# Antibody Fv mutations against an Asp23/Gls24 family protein

The target is an Asp23/Gls24 family envelope stress response protein from Atribacterota.

Target (residues unprefixed): MKGCEVLLEEGKVTYSFRVLQKLIECLLQSIPGVESLEKNREESIRLDARGDLLSVNLFLILTLERRVPETAWEIQKRVKEKIEKETALRVDHINIYVQGFATGHLSSFSLQGVLKT

Starting Fv (heavy chain H:, light chain L:, each numbered sequentially): VH: QVQLVQSGAEVKKPGSSVKVSCKASGGNYTIGNVSWVRQAPGQGLEWMGWIRSAYGKTNYAQKFQGRVIITADESSNTAYMELNSLKSEDTAVYYCAKGVLGQDYEEGTITIIPMAIWGQGTMVTVSS VL: DIVLTQTPLSLPVSLGDQASISCRSSQSLVNSNGENLLHWYLQKPGQSPKLLIYKASDRYSGVPDRFSGSGSGTDFTLKISRVEAEDLGVYFCSQTYNLKAPTFGAGTKLELK

All structures and binding outcomes here are predictions from modeled interfaces, not measurements.

## Round 1: H:A54Y, H:I112Y

H:A54 grazes E84 and R90. H:I112, in CDR-H3, pairs its backbone with V13 and packs against V13, A88 and L89. Relative to the starting design, this variant is predicted to reduce binding. H:Y54 finds no stable partner, and H:Y112 keeps the backbone bond but loses the packing, suggesting that this nonpolar patch suits a compact aliphatic side chain.

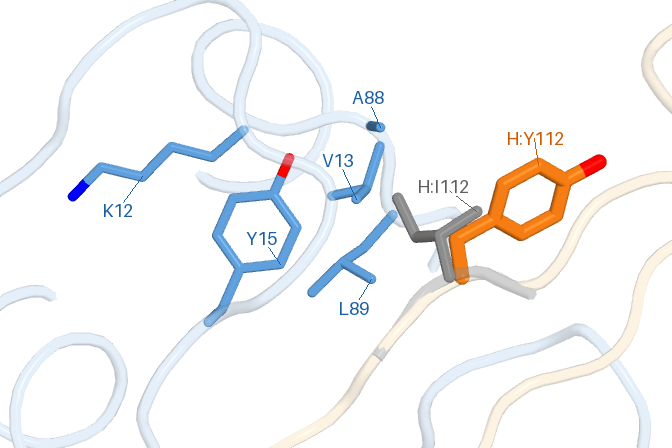
H:I112Y near V13, A88 and L89, with the old side chain gray, the new one orange and target residues blue. These views use one predicted model apiece and draw its polar contacts as dashes; the description keeps to bonds found in a majority of the models.

## Round 2: H:Y105F, H:T109N, H:T111I

H:Y105 lies against F17 and hydrogen-bonds to D48, H:T109 packs against T14, and H:T111 hydrogen-bonds to T14. These mutations presumably make the binder far inferior to the current lead, still the starting design. The packing survives, but both hydrogen bonds disappear with the hydroxyls, and H:Q103 loses its bond to the L47 backbone. Lost polar contacts may explain the drop.

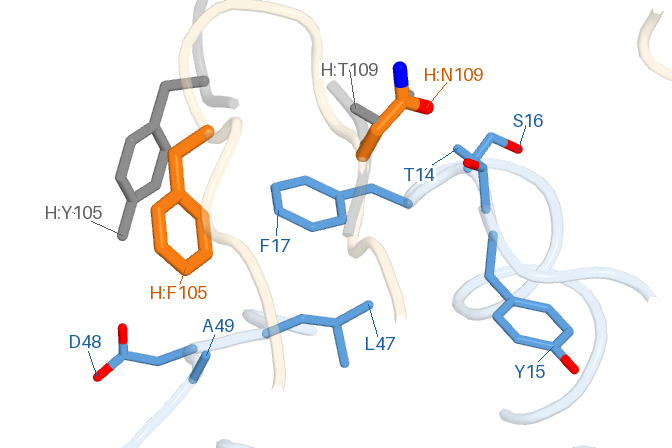
H:T109N and H:Y105F near T14, F17 and D48.

## Round 3: H:L101D, L:L37I

H:L101 sits among A49, D52, L53 and L89, backbone-bonded to G51, while L:L37 rests on V13. If these mutations are introduced, binding is expected to weaken sharply. No reliable complex emerges. Aspartate is the likelier culprit, since it would put a negative charge among nonpolar side chains and beside D52.

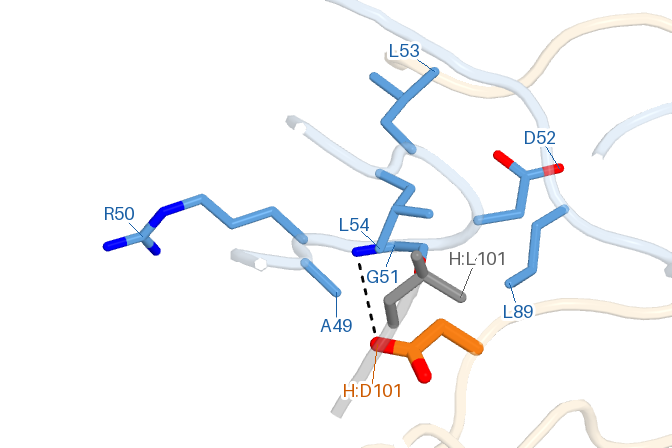
H:L101D with A49, G51, D52, L53 and L89.

## Round 4: H:G32Q, H:K98G, H:L101N

H:G32 skims D52 and R90, H:K98 forms a salt bridge with D52, and H:L101 fills the nonpolar site just described. So mutated, the binder is predicted to bind much less strongly. H:Q32 reaches R90 and H:N101 hydrogen-bonds to the D52 backbone, but this probably cannot repay the loss of both the salt bridge and the leucine's burial.

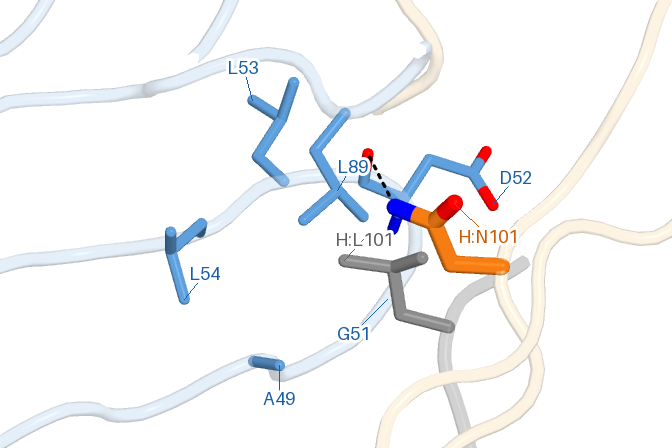
H:L101N with A49, D52, L53 and L89.

## Round 5: H:T111Q, L:S32L, L:N33L

H:T111 and L:S32 hydrogen-bond to T14 and E9, respectively, and L:N33 leans on K12. As a result of these mutations, predicted affinity decreases. H:Q111 merely packs against T14, L:L32 hardly reaches E9, and L:L33 contacts K12 and T14. Packing seems a poor substitute for hydrogen bonds on this polar surface, even with a new salt bridge between H:K57 and E10.

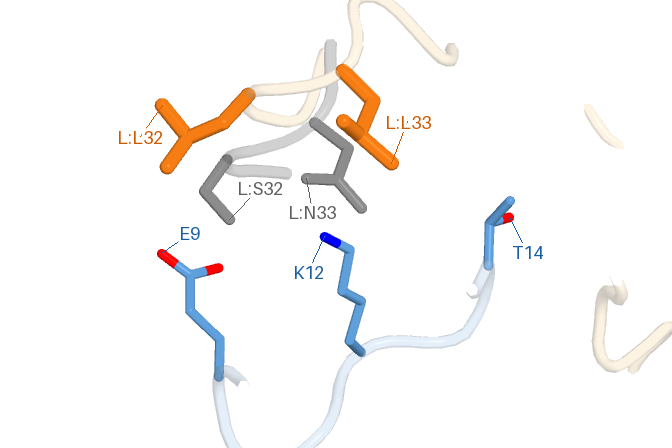
L:N33L and L:S32L near E9, K12 and T14.

## Round 6: H:Y105D, L:A101E

H:Y105 contacts F17 and D48, whereas L:A101 has no lasting target contact. The modeled effect on binding is essentially nothing, and the current lead stays. H:D105 only brushes F17, and L:E101 remains unengaged. The D48 bond thus looks dispensable, shifting suspicion for round 2 toward H:T111I or H:T109N.

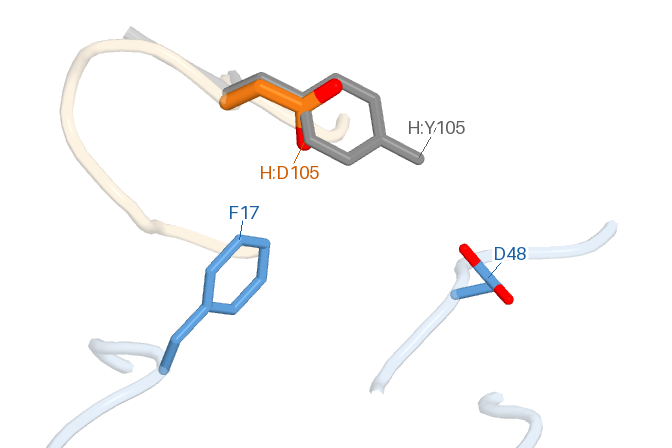
H:Y105D beside F17 and D48.

## Round 7: H:N33F, L:E35L, L:T96V

H:N33 has a backbone hydrogen bond with D52, L:E35 hydrogen-bonds to T14, and L:T96 makes no consistent contact. The variant is predicted to be superior and becomes the current lead. The new side chains only graze A88, T14 and V13, respectively. However, L:N31 now hydrogen-bonds to T14, L:N33 packs against it, and L:L99 pairs its backbone with G11, while the bond from L:S32 to E9 lapses. The gain may come from a reseated light chain, with no single mutation identifiably responsible.

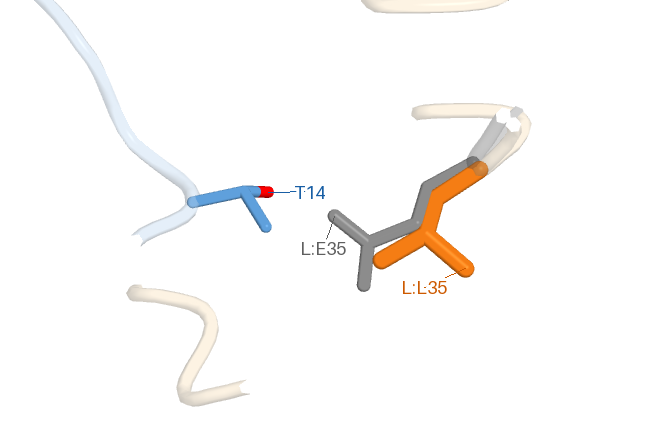
L:E35L beside T14, with the old binder superimposed on the new pose.

## Round 8: H:N28Y, H:Y105H

In the current lead, H:N28 skims L53 and H:Y105 packs against F17. With both replaced, binding is expected to stay about the same, and neither mutation is kept. H:Y28 settles against R50 while H:H105 largely releases F17. The changes may offset each other, or both contacts may matter little.

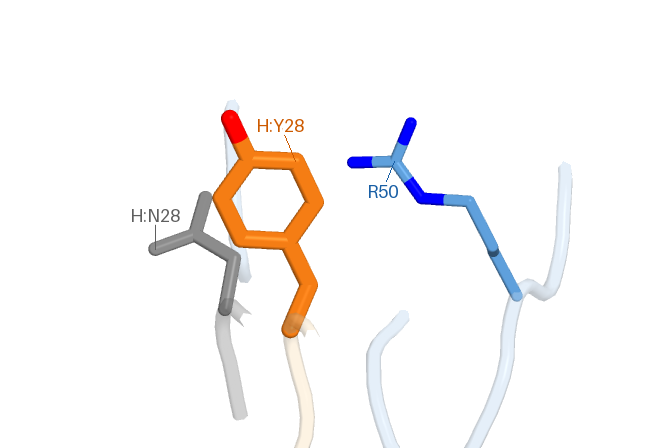
H:N28Y beside R50.

## Round 9: H:F33L, H:G99A

H:F33 and H:G99 lightly touch A88 and D52, respectively. The mutated binder is predicted to bind about as strongly, leaving the current lead in place. H:L33 loses contact and H:A99 remains marginal, so the phenylalanine ring appears unnecessary for the gain in round 7.

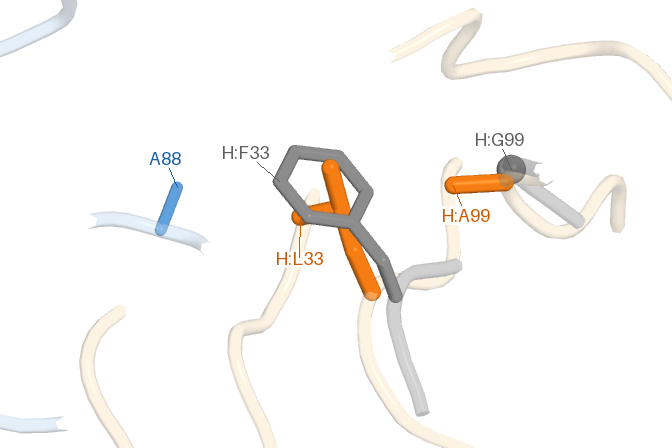
H:G99A and H:F33L, shown with A88.

## Round 10: H:T30R, H:A54I

H:T30 brushes D52, L53 and R90, and H:A54 packs against R90. After these mutations, computed affinity holds, and the current lead is retained. H:I54 extends its packing to E84, but H:R30 brings positive charge close to R90. Repulsion may cancel the extra contact.

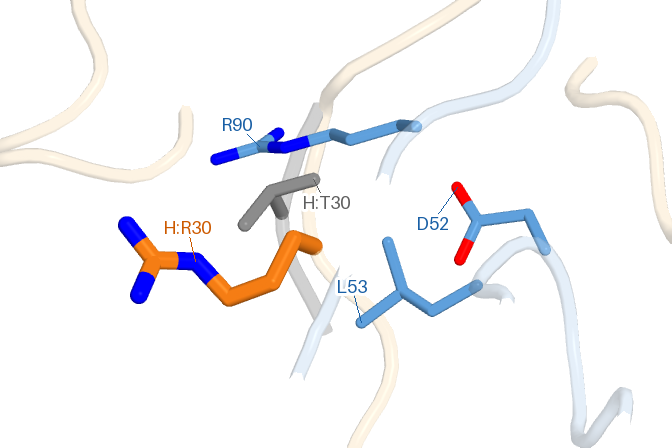
H:T30R near D52, L53 and R90.

## Round 11: H:I110S, H:I112Q

These isoleucines pair their backbones with Y15 and V13. H:I110 also packs against F17 and A49, and H:I112 against V13, A88 and L89. The predicted effect is to reduce binding severely. The model yields no dependable pose, probably because polar side chains remove the hydrophobic support for this strand-like pairing.

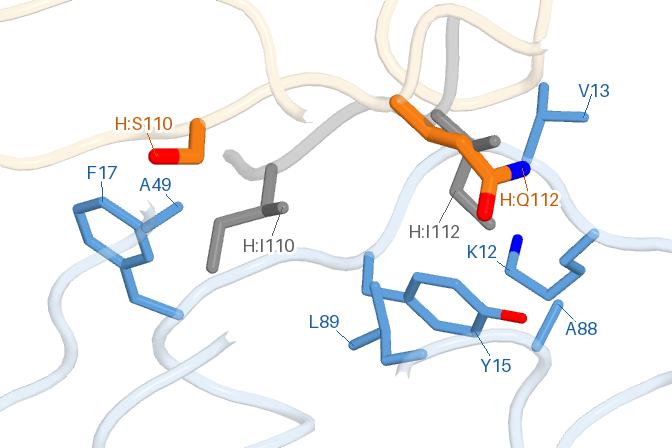
H:I110S and H:I112Q superimposed on the earlier design's pose, near V13, Y15, F17, A49, A88 and L89.

## Round 12: H:I110L, L:S32P

H:I110 lies against F17 and A49, while L:S32 just reaches K12. These mutations presumably leave the binder inferior to the current lead. H:L110 keeps Y15 and F17 but loses A49, H:Q103 releases the L47 backbone, and L:P32 disengages. The site may prefer isoleucine's β-branched shape, although proline could also disturb CDR-L1.

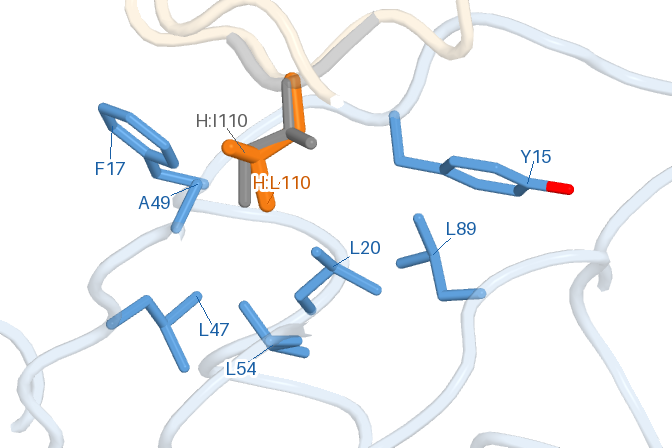
H:I110L with Y15, F17, L47 and A49.

## Round 13: H:G99L, H:I110F, L:L99F

H:G99 grazes D52 and H:I110 contacts Y15, F17 and A49. L:L99 packs against G11 and V13, with a backbone bond to G11. If all are enlarged, binding is expected to weaken greatly. H:L99 presses on D52, and H:F110 additionally reaches L20, L47, D48 and L54. Yet the hydrogen bonds from light-chain position 99 to G11 and from H:T111 to T14 vanish, suggesting that bulk pushes the loops out of alignment.

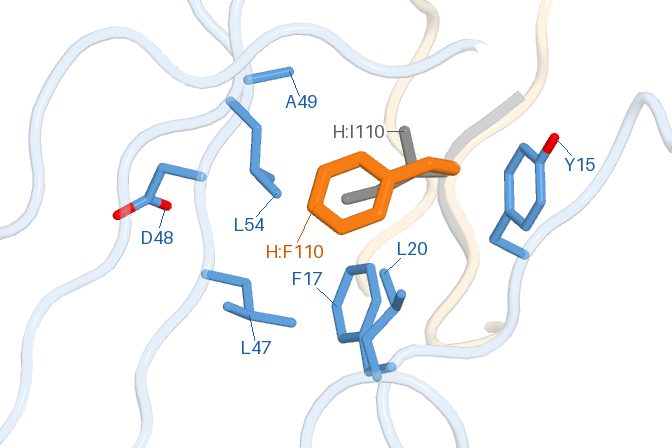
H:I110F among F17, L20, L47, D48, A49 and L54.

## Round 14: H:S53F, L:L37I

H:S53 has slight contact with R90, and L:L37 rests on V13. This variant is predicted to bind more strongly and becomes the current lead. Both positions keep much the same contacts, so the benefit may be indirect: H:I31 gains a backbone hydrogen bond with R90, L:N33 bonds to K12, and L:N98 meets G11. The tolerance of L:L37I also supports blaming H:L101D in round 3.

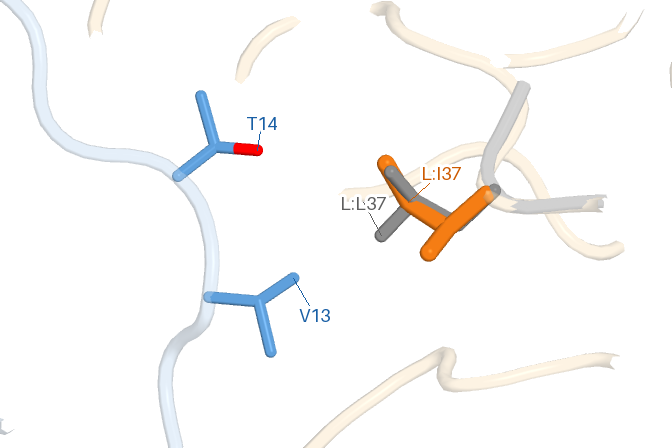
L:L37I beside V13 and T14.

## Round 15: H:Y105D, L:I37L

H:Y105 packs against F17, and L:I37 against V13. With the substitution and the reversion together, modeled affinity holds, and the current lead is unchanged. H:D105 trades F17 for a salt bridge with R50, while L:L37 still covers V13. This hints that H:S53F mattered more in round 14, although the new salt bridge could mask a loss.

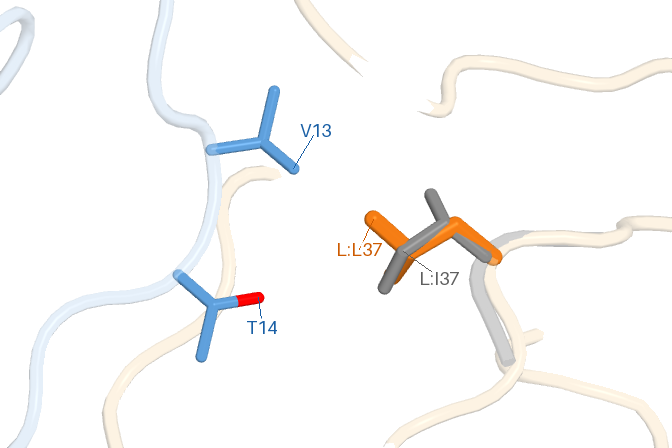
L:I37L beside V13 and T14.

## Round 16: H:I31V, H:T111N, L:N31D

H:I31 bonds to R90 through the backbone. H:T111 and L:N31 hydrogen-bond to T14, with H:T111 also packing against V13. The variant is predicted to reduce binding. These hydrogen bonds persist, but H:N111 loses V13, and the bonds from H:R52 to the L89 backbone and from L:N33 to K12 disappear. Threonine may fit because it combines a hydroxyl with a methyl group, though the other mutations could contribute.

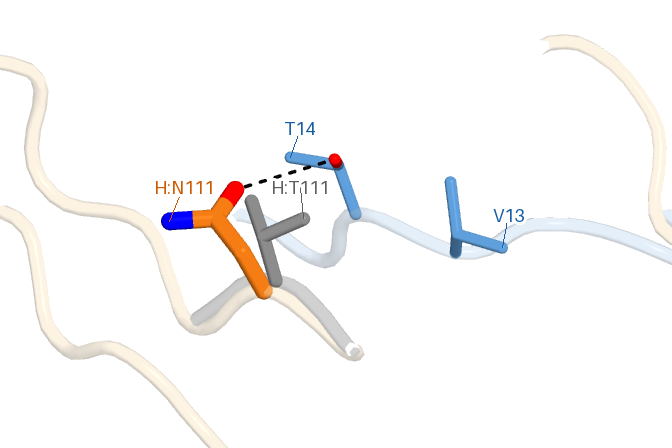
H:T111N beside V13 and T14.

## Round 17: H:Y55T, L:D58N

H:Y55 lies against E84 and K85, whereas L:D58 has no persistent target contact. The pair is predicted to be superior to the current lead and is carried forward. H:T55 only grazes E84 and L:N58 stays unengaged, while H:L101 gains L54 and H:I110 gains L47. Removing the ring may let CDR-H3 settle deeper, but similar gains accompanied the decline in round 16, so the contacts do not fully explain the result.

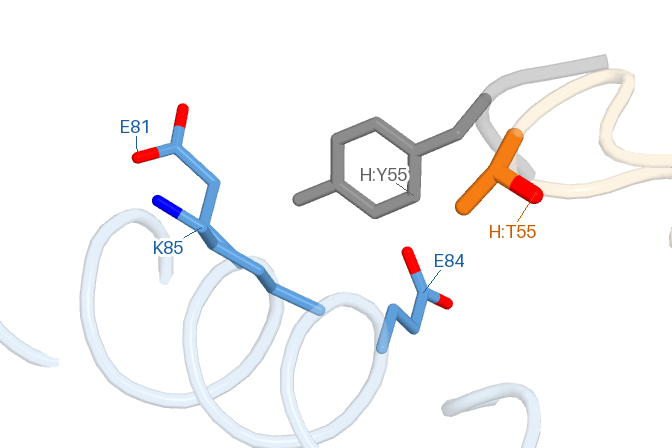
H:Y55T near E81, E84 and K85.

## Final design and target preferences

The round 17 design is the best overall, with a confidently modeled interface and far better predicted binding than the start. It carries H:N33F, H:S53F, H:Y55T, L:E35L, L:L37I, L:D58N and L:T96V.

Final Fv: VH: QVQLVQSGAEVKKPGSSVKVSCKASGGNYTIGFVSWVRQAPGQGLEWMGWIRFATGKTNYAQKFQGRVIITADESSNTAYMELNSLKSEDTAVYYCAKGVLGQDYEEGTITIIPMAIWGQGTMVTVSS VL: DIVLTQTPLSLPVSLGDQASISCRSSQSLVNSNGLNILHWYLQKPGQSPKLLIYKASNRYSGVPDRFSGSGSGTDFTLKISRVEAEDLGVYFCSQVYNLKAPTFGAGTKLELK

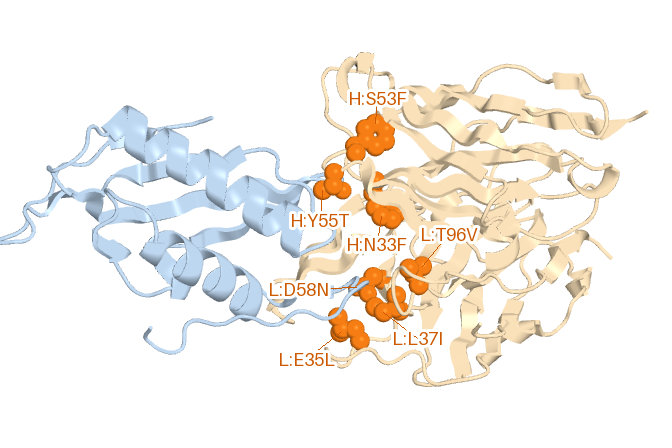
The final complex, with the target pale blue, the binder pale orange and side chains that differ from the start as orange spheres.

The predictions favor an intact CDR-H3, backbone-paired with V13, Y15, F17 and G51. They favor aliphatic anchors: H:L101 against A49, L53, L54 and L89, H:I110 against F17, L47 and A49, and H:I112 against V13, A88 and L89. Polar partners complete the interface, with H:T111 and L:N31 bonding to T14, H:Q103 to the L47 and A49 backbones, H:K98 to D52 and H:E74 to R90.

Position 105 of the heavy chain is permissive, and the predicted gains come from mutations around this core. Because mutations arrive in groups, individual effects remain inferred. On that basis, the predictions disfavor polar residues at the aliphatic anchors, aromatic replacements for H:I110 or H:I112, substitution of H:T111, and added bulk that costs hydrogen bonds to G11 or T14.